# Fitting an antibody to the helical face of a bacterial ferredoxin

A binding site that mixes oily and polar groups poses a chemical problem: a binder gains by hiding nonpolar surface from water, but it pays for every charge or backbone group that it buries without a partner. The target here, a bacterial 4Fe-4S ferredoxin-type domain-containing protein, offered such a site, with largely hydrophobic helices bordered by loops and a strand. The binder was an antibody Fv. All structures and binding outcomes below were predicted by computer, and none was measured.

Target sequence: MNSPADKVTIEKKRCKGCELCVIFCPRKRISMSAGLNAYGVRYAVFTDETGEAACNSCGFCYLVCPEVAIEIRK

Starting heavy and light chains: VH: EVQLQQSGAELVKPGSSVKISCKTSGDLFSYFSINWVKQSHGKSLEWIGNIAGGDGDTRYNQKFKGKATLTVDKSSSTAYIQLNSLTSEDSAVYYCARSLKKVRRGILFMFFYWGQGTTLTVSS VL: DIVMTQSPASLSASVGDTVTITCRASEFIGNELTWYQQKQGGSPQLLVYADYPWDDAVPSRFSGSGSGTQFSLKINRLQPEDFGTYYCQHGYRGTAAFGGGTKLEIK

A model of the two together, with the target as the first chain:
């Protein structure tokens, strides 16, 4: 077993704020930041949980990101 | 949100043409494609094709090339299907359904929102 | 063309049962398989893509499995609102096709 905190990483510098990964996260583990990145937009942030709310490693967020800002680790 | 709102039922004669509309929300329109699906006799589902919201690129099921023409009006966020040379075999419910336009290395055929359907009856 | 063969065509079950619906592709489609539910008088609604519910509104009792050519949808603890018709759909190599449907009737 290794770190579950590494399931999803989002490179904020590449994010342009489209929110597709938020829409397509079935466990709602991705939200938009309070702050802005260098593009002046809110960027996506991954926060995991335990139990039934935990990221299920489906990879939808990686699949839908047009900026290729998301990596999935397993 | 919702929603894909389709134009109303159509009753038409054989040999005619019909155009069905599917109005979508304007936000993110360029990220999505509109797919058209035919449901015959309340059971069989057939994918007709799709059209990208932003650039209007189309993809057709080979079976429907020549029968169906897909278009989009970007300014009104509305997609259309035109069905030509209608016969009784074209009588069906026609759905529009939203998917993502294109993902990383492919096309994602996950139809996550559907219109209410438009019943087409072709009757002599 | 890739043909999707869905079975059974119809199924009766009791509330509380666990049911399994299967779908077979005539060719390899990887994991590019989707499940939809259509209730009487309504449009199809997305349940599961590639074994996972697409949204948290999909009850956790729905789950998908399979890869390659053999796929299943499992519904645990069947509820009265689960009756309707279920369709599988592939999206492989730029086309889409649906299975013939499974009508689920609650006894």
């Amino acid at each position: 077993m290794n770190s579950p905190a590494d399931k999803v990483t989002i490179e904020k510098k590449r994010c342009k704020g489209c929110e597709l990964c938020v829409i397509f996260c079935p466990r709602k583990r991705i939200s938009m930041s309070a702050g802005l990145n260098a593009y002046g937009v809110r960027y996506a942030v991954f926060t995991d949980e335990t139990g039934e709310a935990a990221c299920n490693s489906c990879g939808f967020c990686y699949l839908v990101c047009p900026e290729v800002a998301i990596e999935i680790r397993k | 949100e919702v929603q894909l709102q389709q134009s109303g039922a159509e009753l038409v004669k054989p040999g005619s043409s019909v155009k069905i509309s599917c109005k979508t929300s304007g936000d993110l329109f360029s990220y999505f494609s509109i797919n058209w699906v035919k449901q015959s006799h309340g059971k069989s589902l057939e994918w007709i094709g799709n059209i990208a919201g932003g650039d209007g690129d189309t993809r057709y099921n080979q079976k429907f090339k020549g029968k169906a023409t897909l278009t989009v009006d970007k300014s009104s966020s509305t997609a259309y299907i035109q069905l030509n040379s209608l016969t009784s075999e074209d009588s069906a419910v026609y759905y529009c359904a939203r998917s993502l336009k294109k993902v990383r290395r492919g096309i994602l055929f996950m139809f996550f929102y559907w219109g209410q359907g438009t019943t087409l009856t072709v009757s002599s | 063309d890739i043909v999707m063969t869905q079975s059974p065509a119809s199924l009766s079950a009791s509330v509380g049962d666990t049911v399994t619906i299967t779908c077979r592709a005539s060719e390899f489609i990887g994991n590019e398989l989707t499940w939809y539910q259509q209730k009487q008088g309504g449009s199809p609604q997305l349940l599961v893509y590639a074994d996972y519910p697409w949204d948290d509104a999909v009850p956790s009792r729905f789950s998908g499995s399979g890869s390659g050519t053999q796929f299943s949808l499992k519904i645990n603890r069947l509820q009265p609102e689960d009756f309707g018709t279920y369709y599988c759909q592939h999206g492989y190599r730029g086309t889409a096709a649906f299975g013939g449907g499974t009508k689920l009737e609650i006894k």

Residues are numbered sequentially along each chain, not by an antibody numbering scheme. Each variant was made from the template, meaning the best design up to that point, and compared with it.

In the starting model, heavy-chain Y31 and F32 of CDR-H1 lay against target L20. From CDR-H3, heavy-chain L100 reached target L20, F24 and V64, while heavy-chain M110 and F112 also met F24. The light chain covered target F60 and the neighbouring loops.

## CDR-L2 and the CDR-H3 loop

For the variant combining heavy-chain M110→L with light-chain Y52→E and D55→S, the interface was predicted to bind far worse. In the template, heavy-chain M110 touched target F24, light-chain Y52 covered target N56, C58 and F60, and light-chain D55 formed a salt bridge with target K28. The variant could not be placed reliably on the target. Putting a charge beside a phenyl ring and removing a charge partner were both plausible costs, but the edits could not be judged separately.

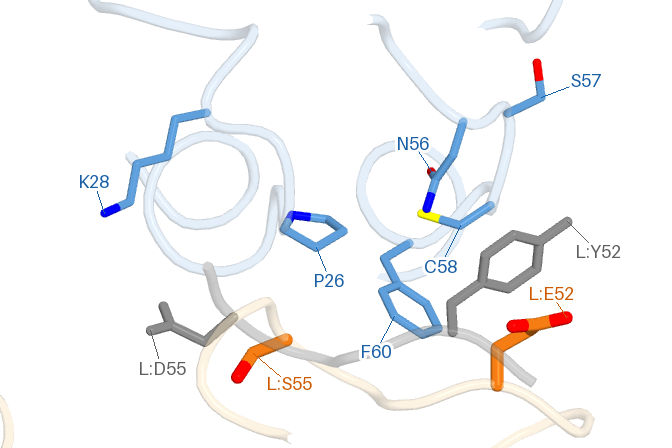
Light-chain Y52→E and D55→S near target K28, N56, C58 and F60, with old side chains in gray, new ones in orange and target residues in blue. Throughout, dashed lines are the polar contacts of just the one model drawn; some don't hold up in repeat predictions, and the text doesn't count them.

In our computational screen, heavy-chain R104→K with F112→E was predicted to strengthen binding. R104 had lain against target Y62, L63 and V68 and hydrogen-bonded to the Y62 backbone. The lysine kept only the V68 contact, while heavy-chain E112 still touched target F24. The gains appeared next door: heavy-chain V103 met target V64, and heavy-chain R105 reached target V68 and hydrogen-bonded to the I70 backbone. The loop may have settled into a better arrangement, though neither edit could take the credit alone. Both entered the template.

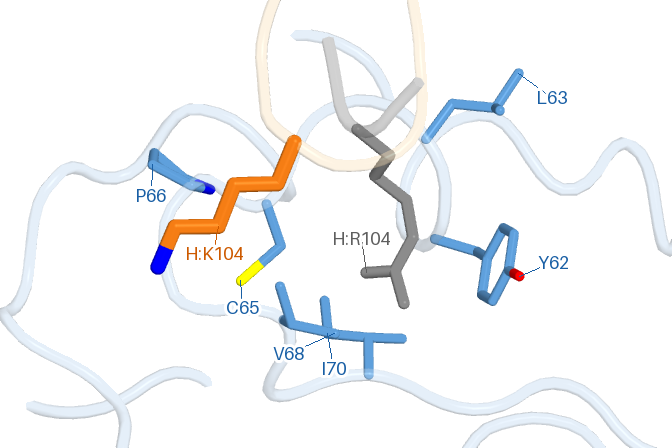
Heavy-chain R104→K among target Y62, L63, P66, V68 and I70.

The light-chain Y52→F variant, set against the template, was predicted to be an equivalent binder. Phenylalanine covered target N56, C58 and F60 just as tyrosine had. Because the two differ only by a hydroxyl, the ring seemed to be the useful part. The template kept its tyrosine.

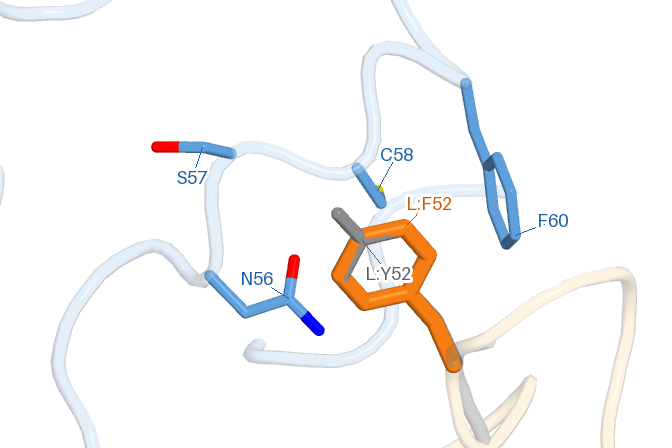
Light-chain Y52→F beside target N56, C58 and F60.

Heavy-chain I107→G yielded a binder expected to grip the target more firmly than the template did. The isoleucine had made no lasting contact, whereas the glycine formed a backbone-to-backbone hydrogen bond with target L63, and heavy-chain V103 gained a contact with target P66. Glycine has no side chain and tolerates backbone angles that a β-branched residue resists, which probably let the loop approach the helix more closely. G107 was carried forward.

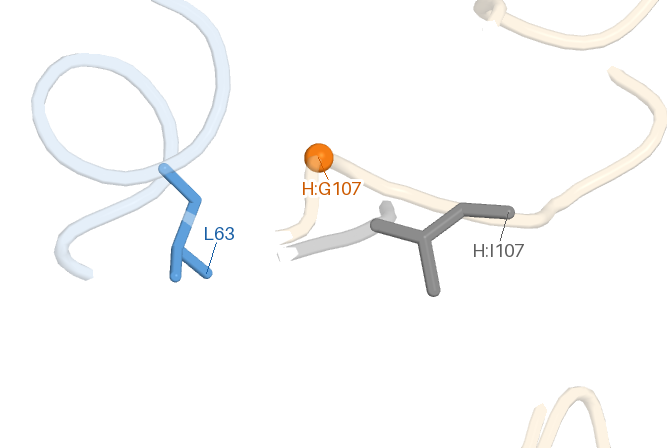
Heavy-chain I107→G next to target L63.

## The surface around target F60, V64 and P66

Here heavy-chain V103→A together with light-chain Y52→E sharply lowered predicted binding. The valine had rested on target V64 and P66, and the tyrosine on target N56, C58 and F60. No dependable binding arrangement emerged for the variant. Both variants carrying light-chain E52 had now behaved this way, which cast suspicion on a carboxylate near target F60, although each also had other edits.

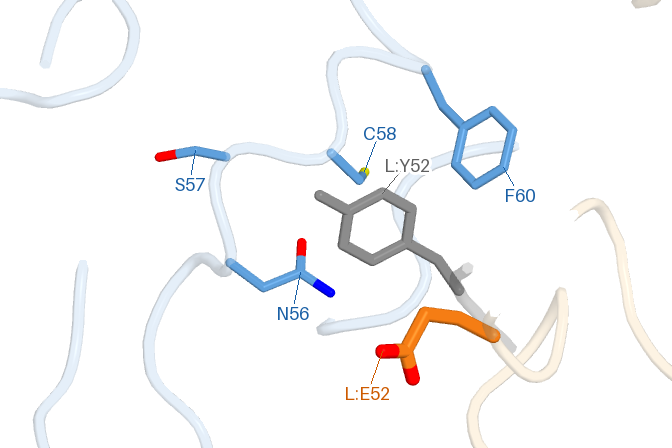
Light-chain Y52→E facing target N56, C58 and F60.

Following heavy-chain G107→I and L108→D with light-chain Y52→V, the target was predicted to be bound worse than by the template. The restored isoleucine touched target F60 and V64 in place of the backbone bond to L63. Heavy-chain L108 had spanned target F24, F60 and V64, but aspartate held none of them, as might be expected of a charge offered a greasy surface. The small light-chain valine no longer reached target N56. Heavy-chain M110 picked up target F60, yet heavy-chain V103 lost its contacts and R105 lost a salt bridge that it had been making with target E71. The disturbance thus spread beyond the edited positions.

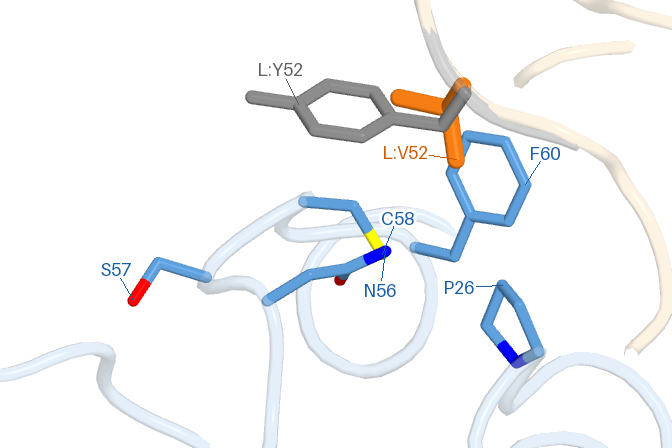
Light-chain Y52→V near target N56, C58 and F60.

For the variant with heavy-chain V103→P and light-chain Y52→F, the interface was predicted to bind no differently. Proline gave up target V64 and P66 and only grazed L63, while the phenylalanine retained target N56 and C58 but not F60. Heavy-chain K104 moved from target V68 to P66, hydrogen-bonding to its backbone. Meanwhile heavy-chain G107 lost its bond to target L63, and heavy-chain L108 left target F24. The loop apparently had another arrangement of similar worth, and the template stayed as it was.

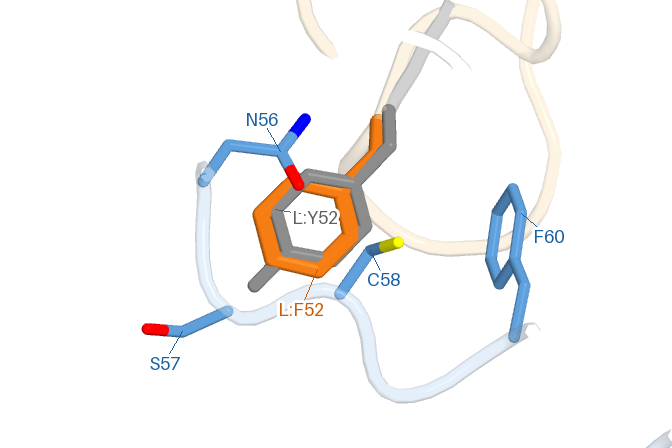
Light-chain Y52→F with target N56, S57, C58 and F60.

## Aromatic side chains at the two helices

In the screen, heavy-chain F32→G was predicted to weaken binding greatly. The template's F32 lay across target L20 and F24, and without it the model found no convincing pose. As a lone edit, this showed that the position mattered. Glycine removed a broad nonpolar surface and may also have loosened CDR-H1. Unlike heavy-chain I107, this side chain had been in steady contact with the target, which may explain why glycine had such different effects at the two positions.

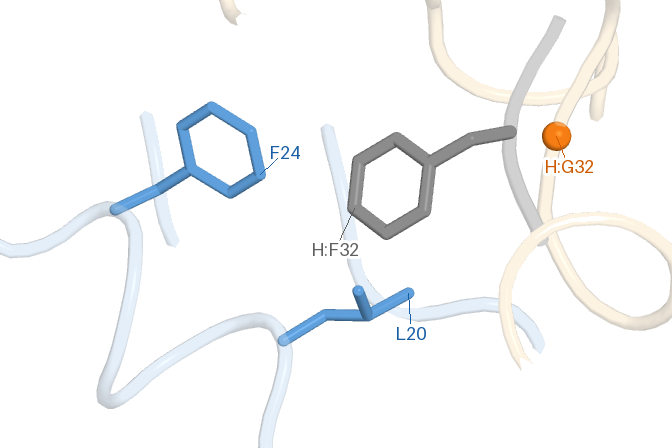
Heavy-chain F32→G opposite target L20 and F24.

The light-chain Y52→F variant, now set against the template containing heavy-chain G107, was predicted to be an equivalent binder once more. The ring again met target N56, C58 and F60, supporting the inference that the hydroxyl added little. The edit was not kept.

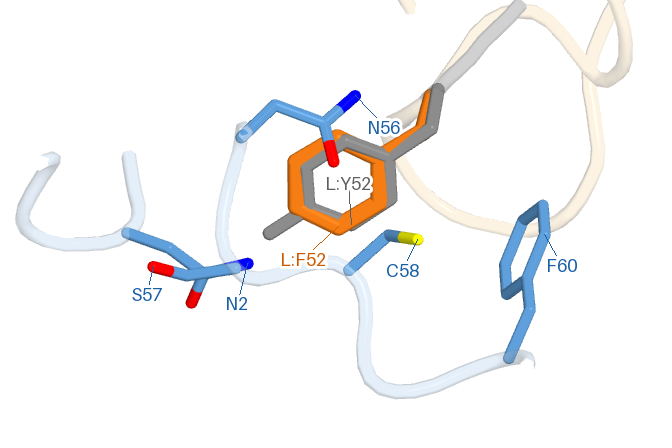
Light-chain Y52→F alongside target N56, C58 and F60.

Heavy-chain L100→F with light-chain Y49→T yielded a binder expected to grip the target far less firmly. L100 had fitted among target L20, F24 and V64, and Y49, a framework residue, had leaned on target F60. The variant's position on the target was left uncertain. A rigid ring might have crowded the leucine's space, and threonine might have been too short to reach F60. Either could have been enough.

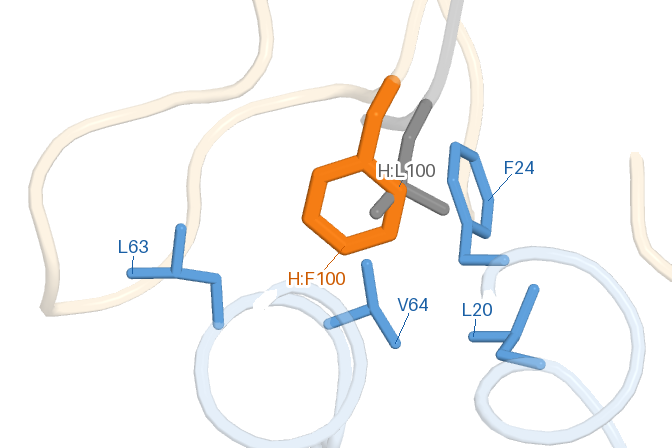
Heavy-chain L100→F amid target L20, F24, L63 and V64.

Here heavy-chain F32→P with light-chain Y52→W lowered predicted binding steeply, and no trustworthy complex was obtained. Proline removed the ring that covered target L20 and F24 and constrained the backbone, while tryptophan enlarged the ring facing target N56, C58 and F60. Since losing heavy-chain F32 had already been damaging by itself, this variant said little about the tryptophan.

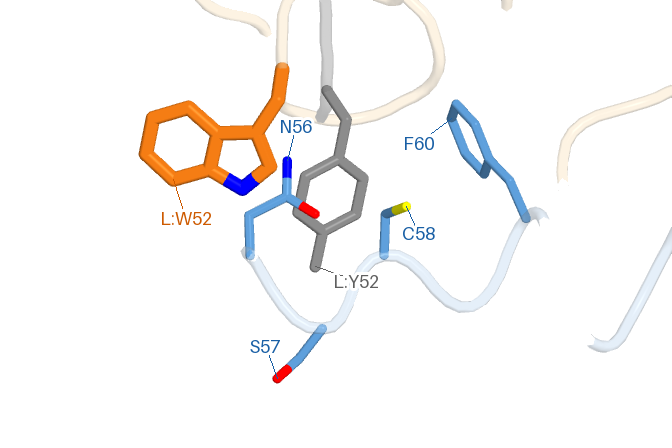
Light-chain Y52→W near target N56, C58 and F60, with the variant laid onto the template's pose.

Following heavy-chain V103→K, L108→D and F109→L, the target was predicted to be bound far worse than by the template. V103 and L108 had together covered target F24, F60, V64 and P66, whereas F109 had no persistent contact. The variant did not settle into a credible pose. Placing charges against that nonpolar surface was the likeliest cause, though an effect of residue 109 on loop shape could not be excluded.

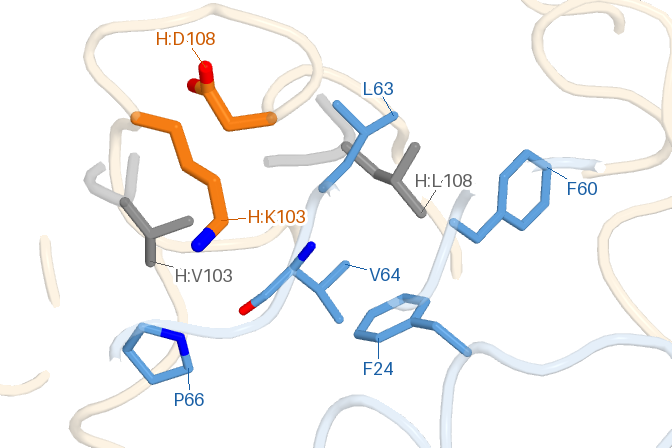
Heavy-chain V103→K and L108→D near target F24, F60, V64 and P66, with the variant superimposed on the template's pose.

For the light-chain Y49→F and Y52→L variant, the interface was predicted to bind far worse. F49 still touched target F60, and L52 kept target C58 and F60 but lost N56. Across the interface, heavy-chain R105 and G107 both lost their hold on target L63. These modest changes did not fully explain so large a drop, and either the missing hydroxyl at 49 or the missing ring at 52 could have contributed.

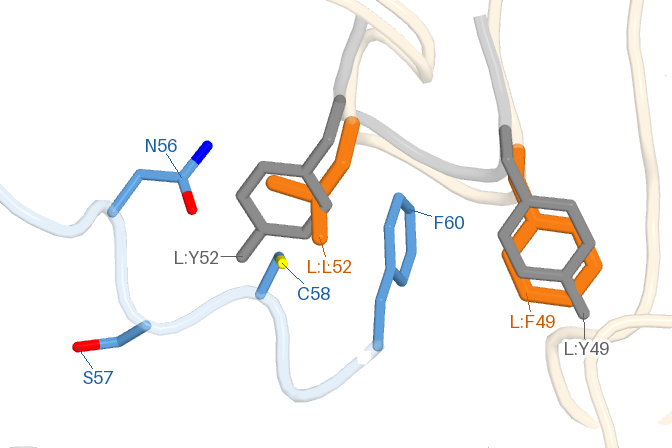
Light-chain Y52→L and Y49→F around target N56, C58 and F60.

## CDR-H3 between target F24 and the strand

In our computational screen, heavy-chain L100→I, V103→P and E112→D together were predicted to strengthen binding. Isoleucine preserved the contacts with target L20, F24 and V64. Proline left target V64 and P66 and merely brushed L63, and aspartate scarcely reached target F24. Elsewhere in the heavy chain, Y31 gained target P66, while K104 and R105 formed hydrogen bonds to the backbone of target P66 and Y62, respectively. In exchange, heavy-chain R105 and G107 let go of target L63, and L108 of target F24.

Proline may have favored a loop shape that presented the basic side chains to the target's backbone. It had given no net gain in its earlier pairing, however, so the improvement belonged to the combination. All three edits joined the template.

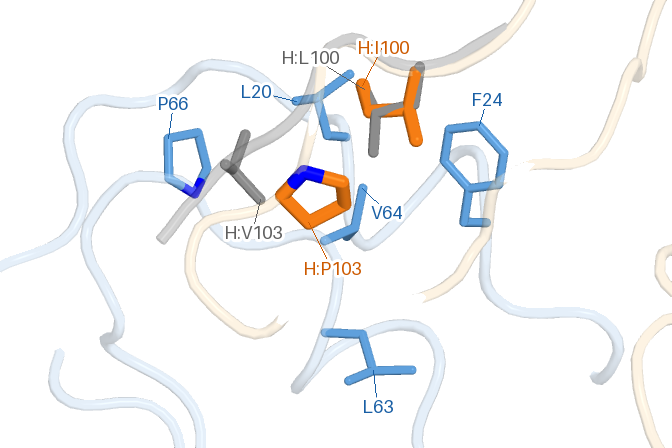
Heavy-chain L100→I and V103→P near target L20, F24, L63, V64 and P66.

The heavy-chain P103→F and D112→N variant, set against this template, was a weaker predicted binder. Both new side chains touched the target more than the old ones had, with phenylalanine on target L20 and P66 and asparagine on F24. Heavy-chain G107 regained its bond to target L63, and heavy-chain L108 and M110 picked up target F24 and F60, respectively. Yet the bonds from heavy-chain K104 and R105 to the target P66 and Y62 backbone disappeared. Added nonpolar contact apparently did not make up for that loss.

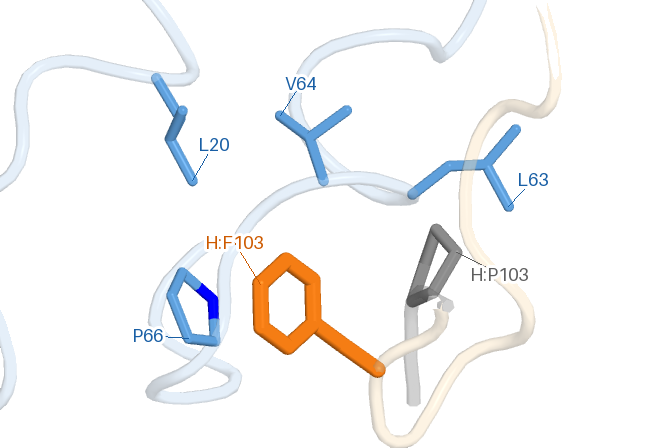
Heavy-chain P103→F beside target L20, L63, V64 and P66.

Heavy-chain R105→H and D112→L with light-chain Y49→F yielded a binder expected to grip the target far less firmly. R105 had lain along target Y62 and V68, hydrogen-bonded to the Y62 and I70 backbone, and paired with E71. Histidine, shorter and mostly uncharged, kept none of this. Heavy-chain L112 touched target F24 and light-chain F49 stayed on target F60, while light-chain D56 lost its packing against target K28. Losing the arginine was the most visible cost, but Y49→F had also been part of an earlier large drop and might have shared the blame.

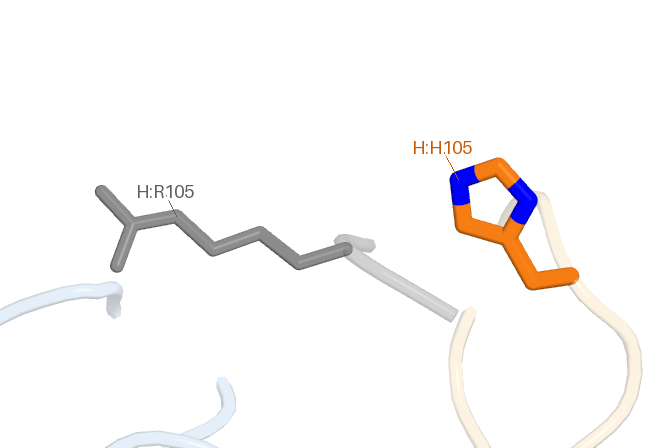
Heavy-chain R105→H, with the template laid onto the variant's pose and no target residue near enough to be drawn.

## The light-chain contacts with target F60

Here light-chain Y52→M lowered predicted binding. Methionine retained target C58 but lost N56 and F60. Since phenylalanine had substituted without penalty, hydrophobicity alone seemed insufficient. A flat ring probably spanned this patch better than a flexible chain could.

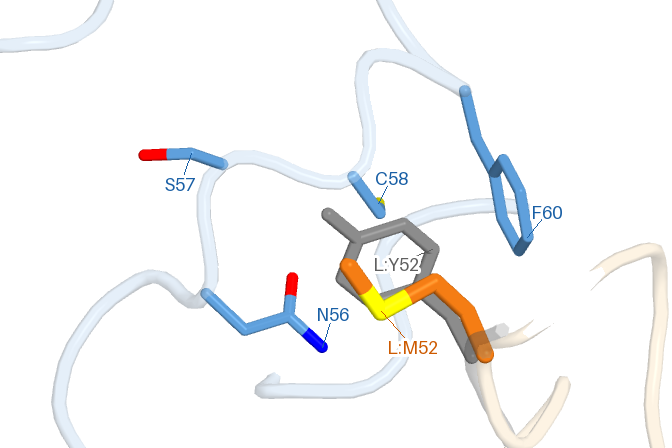
Light-chain Y52→M next to target N56, C58 and F60.

Following light-chain Y49→D, the target was predicted to be bound far worse than by the template. The tyrosine had rested on target F60, and with aspartate no reliable pose remained. A short, charged side chain would cover that ring poorly and be costly to bury. This lone edit showed that a framework position could matter as much as one in a CDR.

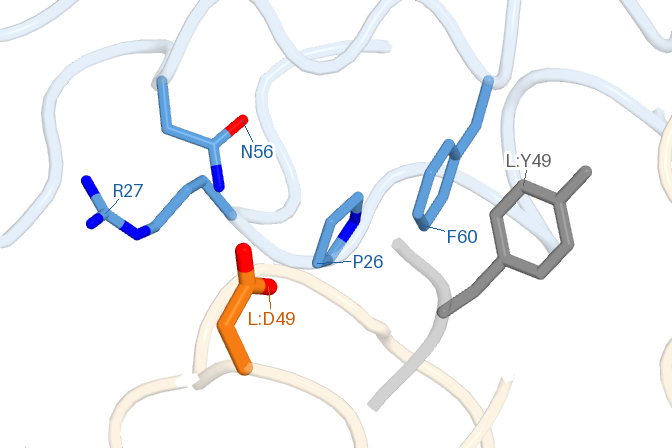
Light-chain Y49→D near target P26, R27, N56 and F60, with the variant overlaid on the template's pose.

## What the site asked of a binder

The best design differed from the start by heavy-chain L100→I, V103→P, R104→K, I107→G and F112→D, with the light chain unchanged. It was predicted to bind far better than the starting design, although its modelled interface carried only moderate confidence.

Final heavy and light chains: VH: EVQLQQSGAELVKPGSSVKISCKTSGDLFSYFSINWVKQSHGKSLEWIGNIAGGDGDTRYNQKFKGKATLTVDKSSSTAYIQLNSLTSEDSAVYYCARSIKKPKRGGLFMFDYWGQGTTLTVSS VL: DIVMTQSPASLSASVGDTVTITCRASEFIGNELTWYQQKQGGSPQLLVYADYPWDDAVPSRFSGSGSGTQFSLKINRLQPEDFGTYYCQHGYRGTAAFGGGTKLEIK

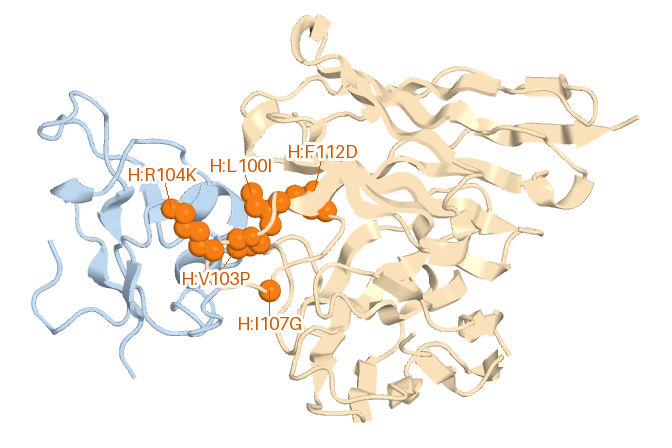
The whole final complex, with the target in pale blue, the binder in pale orange and side chains that differ from the start as orange spheres.

The predictions favored nonpolar cover for the target's helices. Heavy-chain F32 supplied a ring for target L20 and F24, supported by a leucine or isoleucine at heavy-chain 100, with heavy-chain Y31 and M110 alongside and L108 over target F60, L63 and V64. On the light chain, they favored tyrosine at 49 and either tyrosine or phenylalanine at 52, around target F60.

At the rim, the favored design used long basic side chains at heavy-chain 104 and 105 to reach the target's backbone, with R105 also meeting target E71. Light-chain D55 and D56 paired with target K28, though their worth was never tested alone. Glycine at heavy-chain 107 was favored over isoleucine, and the best design had proline at 103, suggesting that loop shape mattered along with direct contact.

The predictions argued against stripping the ring from heavy-chain 32 or light-chain 52, and against an acid at light-chain 49. Less directly, because these edits came in combinations, they discouraged acids at light-chain 52 or heavy-chain 108, removal of the light-chain Y49 hydroxyl, and any change that cost heavy-chain K104 and R105 their hold on the target's backbone.